# Recognition of a bacterial decaprenylcistransferase by a minibinder

The surface covered by this binder lay on a bacterial di-trans,poly-cis-decaprenylcistransferase and was formed by helices, adjoining loops and a small part of a strand. It was rich in arginine and lysine, with leucine and isoleucine side chains among the charges. The binder, a 90-residue miniprotein, met it with side chains projecting from five β-strands.

Target sequence: MGIIIDGQREWADRNQKSHIDGYFLGMEKLFQWMFDPTNTIKGVTVLDVDKEELLTENYCRNNPEFVVKLNEFIEIQSELLMDNGWNVRILGYLNSIDKRIRKILIDLESLNKAENQKCLQLCVNYSGRNEIIRAMRLLKKRGLSMTMDNFENCLDSSVDIDLILRTGGSSQIKQFLIWQSADSYIQTTKTLWPEVDYKVFDNAVSYYLEQKKKSHNSL

Starting binder sequence: SRDSFSFTEDGDDYEVFFSSKRFGDEVYAYGEAEREDDNGDETWVDFEYIINFSDGSWSDEFEVEETNDPDEADDLADRARDRLRDRLLR

Structure prediction before any mutation:
Amino acid sequence: MGIIIDGQREWADRNQKSHIDGYFLGMEKLFQWMFDPTNTIKGVTVLDVDKEELLTENYCRNNPEFVVKLNEFIEIQSELLMDNGWNVRILGYLNSIDKRIRKILIDLESLNKAENQKCLQLCVNYSGRNEIIRAMRLLKKRGLSMTMDNFENCLDSSVDIDLILRTGGSSQIKQFLIWQSADSYIQTTKTLWPEVDYKVFDNAVSYYLEQKKKSHNSL
Amino acid sequence: SRDSFSFTEDGDDYEVFFSSKRFGDEVYAYGEAEREDDNGDETWVDFEYIINFSDGSWSDEFEVEETNDPDEADDLADRARDRLRDRLLR
């Protein structure tokens, strides 16, 4: 399942809260949904539209308390991720990201275990166009023929996404998993991410399962 | 897989961070190497790196994609390359 998270800044502005408060509330909601015992989803890829500014060197230099809070939050969540059988992968280009944030993300990935059956993929400074270009460069450097299988093995993620949910009222894809989403079903909601409940997730998953059943019968 | 390491050489401080993927006898990496001298001046390179093995020998290619200091980029890349290779092979 792919999630394009949007509406955290708008929610924060409407509620007279900081964008930092909106960010942490959004992350708390994602993890609460992931850790719910009734949740059967084992693979989630997340792009948070509102957060890329917060992870930059410029923002973190001007807001040093944010990096401290993020480190403390990730320390707690990393234990819960491992206890709930979740591995974490970071997708994207970390070069423009604050050095302390880069270390937090690298340390998070270092906790992955082969026995864990669930995976969260976090998009950080992610561009599906850049992923495709990098895969093309790698394929050339490997001297392999230009086939579907050889190209897909050069991607950062070779896992196809079956369902995409975007919150916050936009239908824009934002370069999210361009290659991997070729046959995805797409659901959008006007609901701002901090206001999302289980009904939004249940509706999206139920729609997908119904469409998959119809598609299977026509194959 | 993502990883990082640091070292000091000739009084300068180095940090390398990267993503890597292994394809049997091939290892690919991309990332950034950084150097800070005694004055606090920073040099960095964005790189792509591939290493190939055959019959007890190896070859590699280290490519600088972008830098803030073209005059120092090759020296920074050379100092990082051997340590990156050793990290990737272990």

All structures described here were predicted, and every change in binding was estimated from them by a computational model rather than measured. Each trial introduced one or two mutations into the parent sequence, meaning the best design up to that point, and was judged against it. Mutated residues always belong to the binder.

Trial 1. Ser4 to Lys, together with Tyr28 to Glu, ranked far lower than the starting design. Ser4, on strand 1, had only grazed target Ile106, while Tyr28, on strand 3, had rested against target Leu138. The variant could not be placed reliably on the target. Both mutations put a charge where a hydrophobic neighbour had been, a plausible penalty, but the trial did not separate their effects.

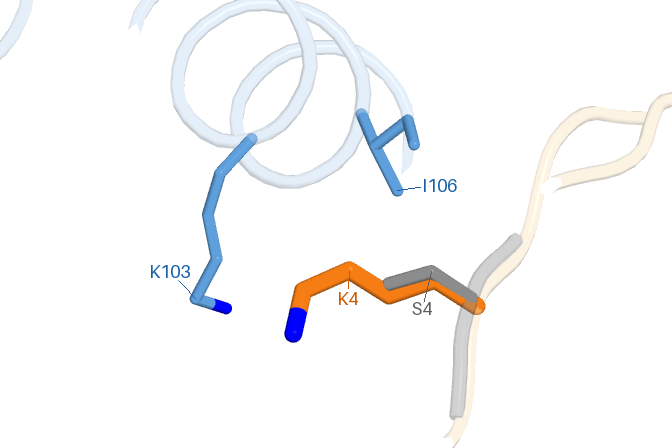
Ser4 to Lys near target Lys103 and Ile106, with the variant laid onto the earlier design's pose, the old side chain in gray, the new one in orange and target residues in blue. Here and below, any dashes link polar atoms that lie close in one sampled model; the text goes by what most predictions agree on, which may be fewer bonds.

Trial 2. With Glu26 to Gln and Tyr30 to Glu, both on strand 3, predicted affinity was higher. Gln26 exchanged a salt bridge with target Arg142 for hydrogen bonds to its side chain and backbone, while still lying against it. Position 30 gave up packing against target Tyr93 and Arg134 for a salt bridge with Arg134. Elsewhere, binder Glu15 and Phe17 gained contacts around target Lys103, although Phe17 left target Leu94. Either mutation could have supplied the benefit, and both entered the parent sequence.

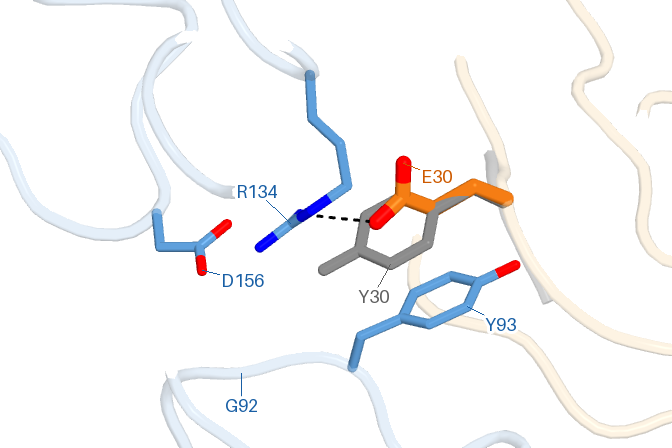
Tyr30 to Glu, with target Gly92, Tyr93, Arg134 and Asp156.

Trial 3. The predicted effect of Ser4 to Asn was strongly negative. Serine had made only glancing contact with target Ile106, yet this modest enlargement left the model without a dependable binding arrangement. The contacts do not explain so large a loss. Ser4 was retained.

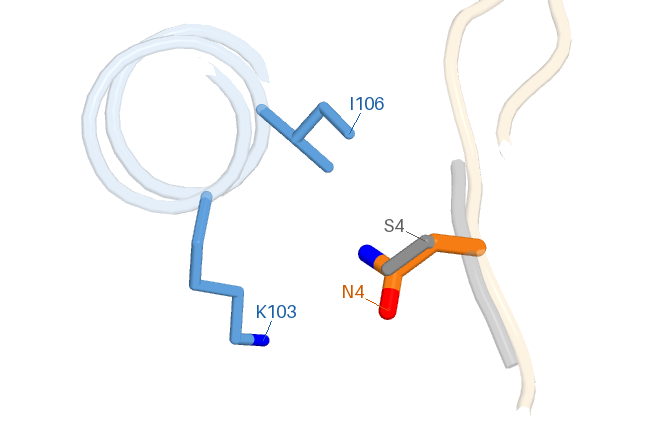
Ser4 to Asn beside target Lys103 and Ile106.

Trial 4. Glu63 to Lys, on strand 5, gave a much lower predicted affinity. The glutamate had formed a salt bridge with target Lys141, and no credible complex emerged after the charge reversal. Replacing attraction with repulsion on an already basic surface is the likely cause.

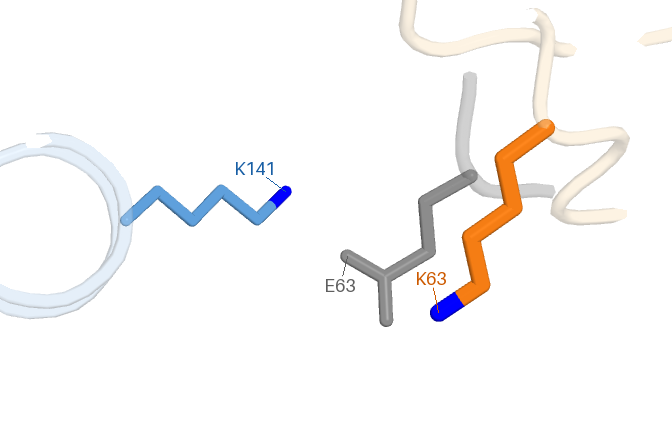
Glu63 to Lys, with target Lys141.

Trial 5. The combination of Glu32 to Arg and Ile50 to Leu ranked higher and became the parent sequence. On strand 3, position 32 lost its salt bridge with target Arg102, but stayed against target Asn95 and added a hydrogen bond to its backbone. On strand 4, leucine touched target Lys141 and Arg142 as isoleucine had. The contacts that binder Glu15 and Phe17 had gained in trial 2 disappeared. The new hydrogen bond or a better-fitting leucine may have outweighed these losses, but neither mutation was tested alone.

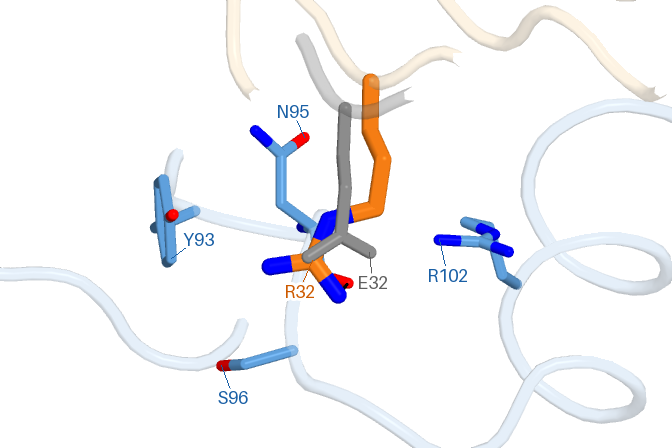
Glu32 to Arg among target Tyr93, Asn95, Ser96 and Arg102.

Trial 6. Gln26 to Asp with Asp46 to Ala had a large negative predicted effect. The shorter Asp26 scarcely reached target Arg142, despite its complementary charge. Asp46, on strand 4, had hydrogen-bonded to target Tyr93 and Asn95, which the methyl side chain of alanine cannot do. Binder Glu48 also ceased to pack against target Lys141. The loss of hydrogen bonds at either mutated site may account for the decline.

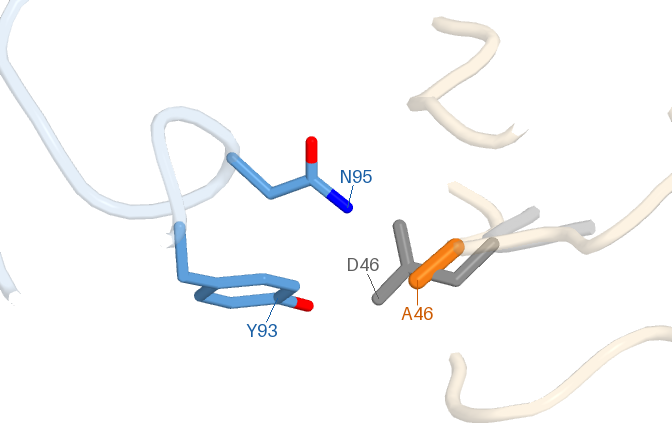
Asp46 to Ala, with target Tyr93 and Asn95.

Trial 7. Predicted affinity was far lower for Phe23 to Met combined with Asp46 to Glu. In the parent sequence, Phe23 on strand 2 lay against target Leu138 and Arg142, and Asp46 engaged target Tyr93 and Asn95. The variant's placement was too uncertain to assign new contacts. Because the mutations preserved hydrophobicity and charge, respectively, shape or reach probably mattered at one or both sites.

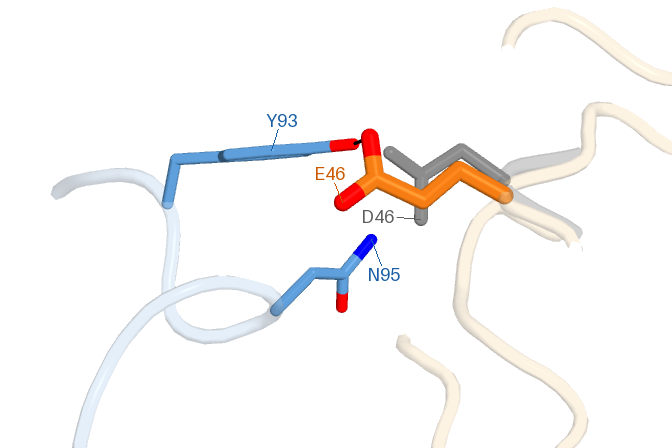
Asp46 to Glu near target Tyr93 and Asn95.

Trial 8. Asp3 to Gln and Phe23 to Trp left predicted affinity essentially unchanged. Position 3, on strand 1, remained at the fringe of target Ile106, and tryptophan covered target Leu138 and Arg142 as phenylalanine had. A larger aromatic ring thus appeared to be tolerated, but the pair was not carried forward.

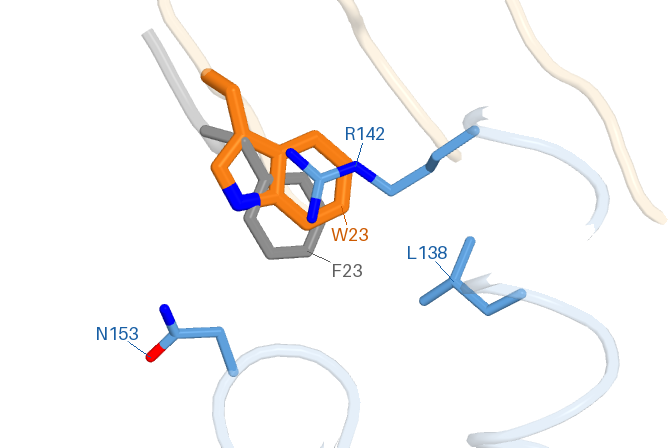
Phe23 to Trp, with target Leu138, Arg142 and Asn153.

Trial 9. Ser1 to Met ranked about level with the parent sequence, which was kept. The terminal serine had only brushed target Glu109, and methionine found no lasting partner. A hydrogen bond from the backbone of binder Arg2 to target Glu109 was lost without evident cost.

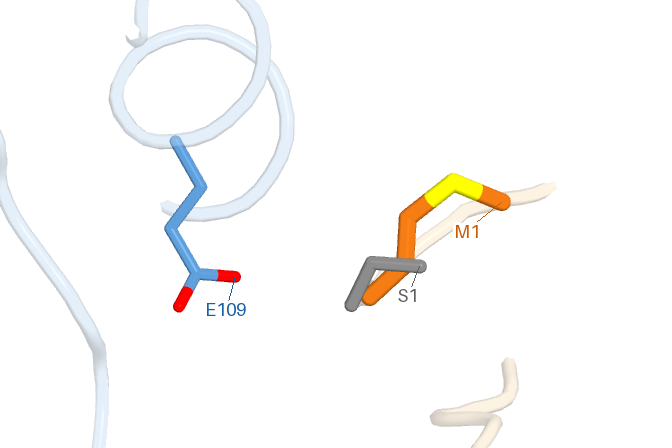
Ser1 to Met, with target Glu109.

Trial 10. Phe23 to Val lowered predicted affinity. Valine still touched target Arg142 but no longer reached Leu138. Binder Lys21 also lost its hydrogen bond to the backbone of target Leu155, and the binder Arg2 backbone released target Glu109. A small branched side chain seems unable to span the surface that either aromatic ring had covered.

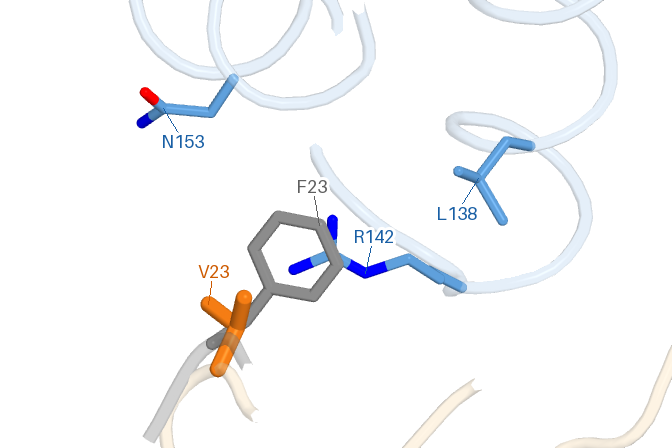
Phe23 to Val near target Leu138, Arg142 and Asn153.

Trial 11. For Arg2 to Thr with Lys21 to Met, the predicted effect was negative. Arg2, on strand 1, had lain against target Ile90 and Leu94, hydrogen-bonded to the backbone of Ile90 and Gly92, and formed a salt bridge with Glu109. Threonine contacted only Glu109, through packing and hydrogen bonds. On strand 2, Met21 leaned on target Cys154 but could not replace the lysine's hydrogen bonds to the backbone of target Asn153 and Leu155. Either set of losses could have been responsible.

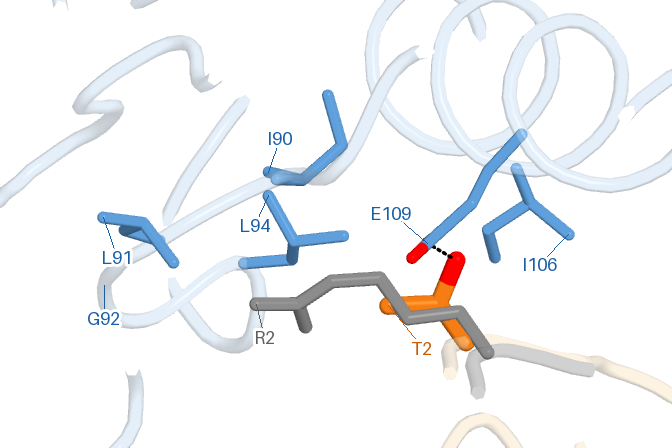
Arg2 to Thr among target Ile90, Gly92, Leu94, Ile106 and Glu109.

Trial 12. Glu30 to Trp ranked lower. The indole ring lay against target Arg134, but the salt bridge was gone, as was the hydrogen bond between the binder Arg2 backbone and target Glu109. This single mutation suggested that Arg134 was better served by an opposite charge than by aromatic bulk.

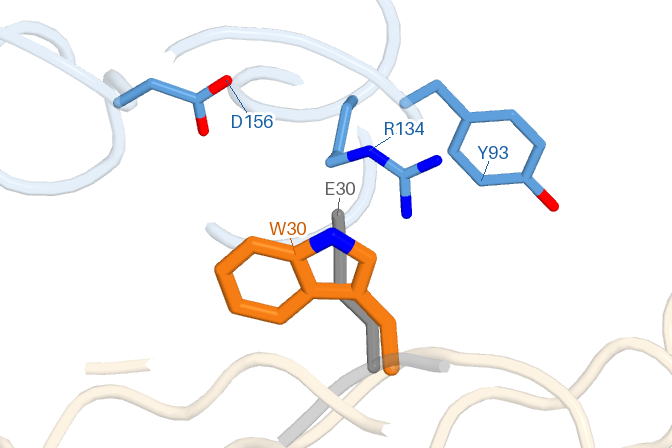
Glu30 to Trp, with target Tyr93, Arg134 and Asp156.

Trial 13. Gln26 to Ile and Glu65 to Phe together made predicted affinity much lower. Isoleucine preserved packing against target Arg142 but lacked the amide needed to hydrogen-bond to it, and binder Leu50 lost contact with the same arginine. Position 65, on strand 5, exchanged a marginal contact with target Lys141 for one with Tyr93. The disruption around Arg142 is the more visible explanation, although Phe65 may have contributed.

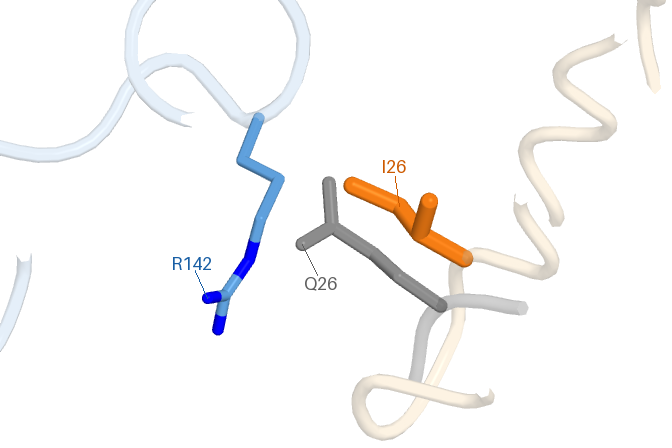
Gln26 to Ile beside target Arg142.

Trial 14. Reverting Glu30 to Tyr while changing Glu48 to Trp had a strongly negative predicted effect. Tyr30 settled against target Tyr93 and Arg134 and hydrogen-bonded to Asp156, while Trp48, on strand 4, stayed against target Lys141. However, the salt bridges to Arg134 and Lys141 made by these positions were lost. Binder Asp46 also lost its hydrogen bond to target Tyr93, and binder Leu50 its contact with target Arg142. Aromatic packing apparently did not compensate.

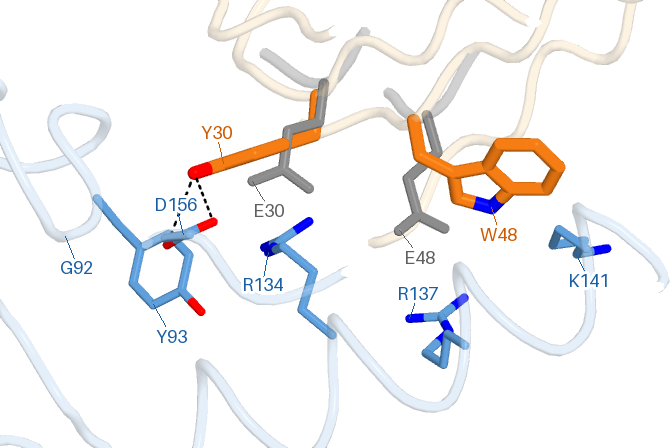
Glu48 to Trp and Glu30 to Tyr, with target Tyr93, Arg134, Arg137, Lys141 and Asp156.

Trial 15. Tyr28 to Glu, this time alone, ranked far lower. The glutamate left target Leu138 and formed a salt bridge with target Arg142. Binder Phe23 also lost its hold on Leu138, while binder Lys21 gave up its hydrogen bond to target Leu155 and came close to the like charge of Arg142. The new ion pair was evidently a poor exchange for hydrophobic cover over Leu138.

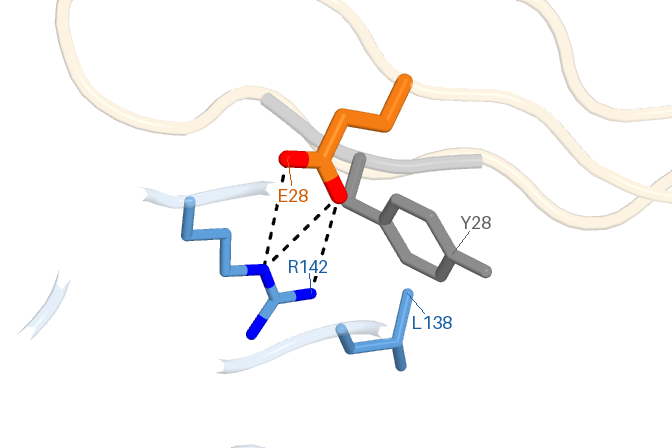
Tyr28 to Glu, with target Leu138 and Arg142.

Trial 16. The predicted effect of Arg2 to Leu was positive, and the mutation was kept. Leucine surrendered the salt bridge with target Glu109 and the hydrogen bonds to the backbone of target Ile90 and Gly92. It retained packing against Ile90, Leu94 and Glu109, kept its backbone hydrogen bond to Glu109, and additionally reached target Leu105 and Ile106. This largely aliphatic site seems to have favored a nonpolar fit over a charged group that is costly to remove from water.

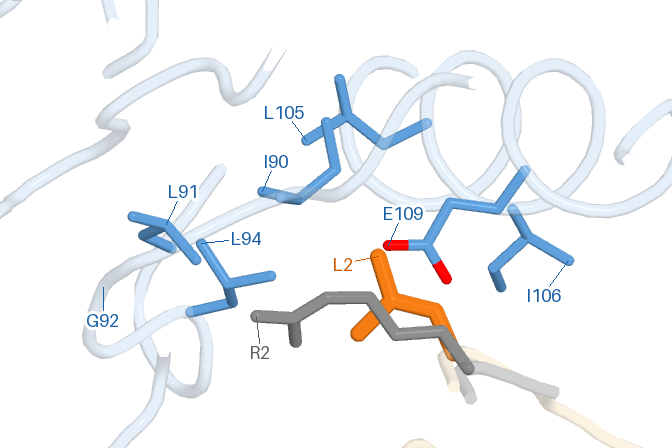
Arg2 to Leu among target Ile90, Leu94, Leu105, Ile106 and Glu109.

The design from trial 16 was the best overall and ranked far higher than the starting binder. It carried Arg2 to Leu, Glu26 to Gln, Tyr30 to Glu, Glu32 to Arg and Ile50 to Leu, and its interface was predicted with confidence.

Final binder sequence: SLDSFSFTEDGDDYEVFFSSKRFGDQVYAEGRAEREDDNGDETWVDFEYLINFSDGSWSDEFEVEETNDPDEADDLADRARDRLRDRLLR

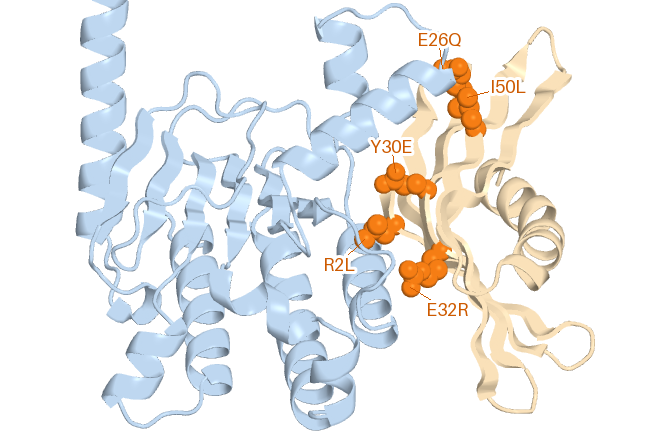
The whole final complex, with the target in pale blue, the binder in pale orange and the side chains that differ from the start as orange spheres.

The predictions favored nonpolar cover over two patches of the target. Binder Leu2, with the untested Phe17 alongside, occupied the site around target Leu94 and Ile106, while aromatic rings at binder positions 23 and 28 covered target Leu138. Acidic side chains suited the neighbouring positive charges, most clearly binder Glu30 at target Arg134 and binder Glu63 at target Lys141. Binder Glu48 also paired with Lys141, and the untested Glu15, Glu34 and Glu42 engaged target Lys99 or Arg102. The preferred design also used hydrogen bonds from binder Lys21, Gln26 and Asp46 and packing by Arg32 and Leu50, although the evidence for these came only from paired mutations.

The predictions argued against enlarging binder Ser4, reducing position 23 to a small aliphatic residue, replacing Glu30 with an aromatic ring or reversing the charge of Glu63. Nor did they favor an acid at position 28: even on this basic surface, negative charge appeared useful only where it met a positive partner and left the hydrophobic patches covered.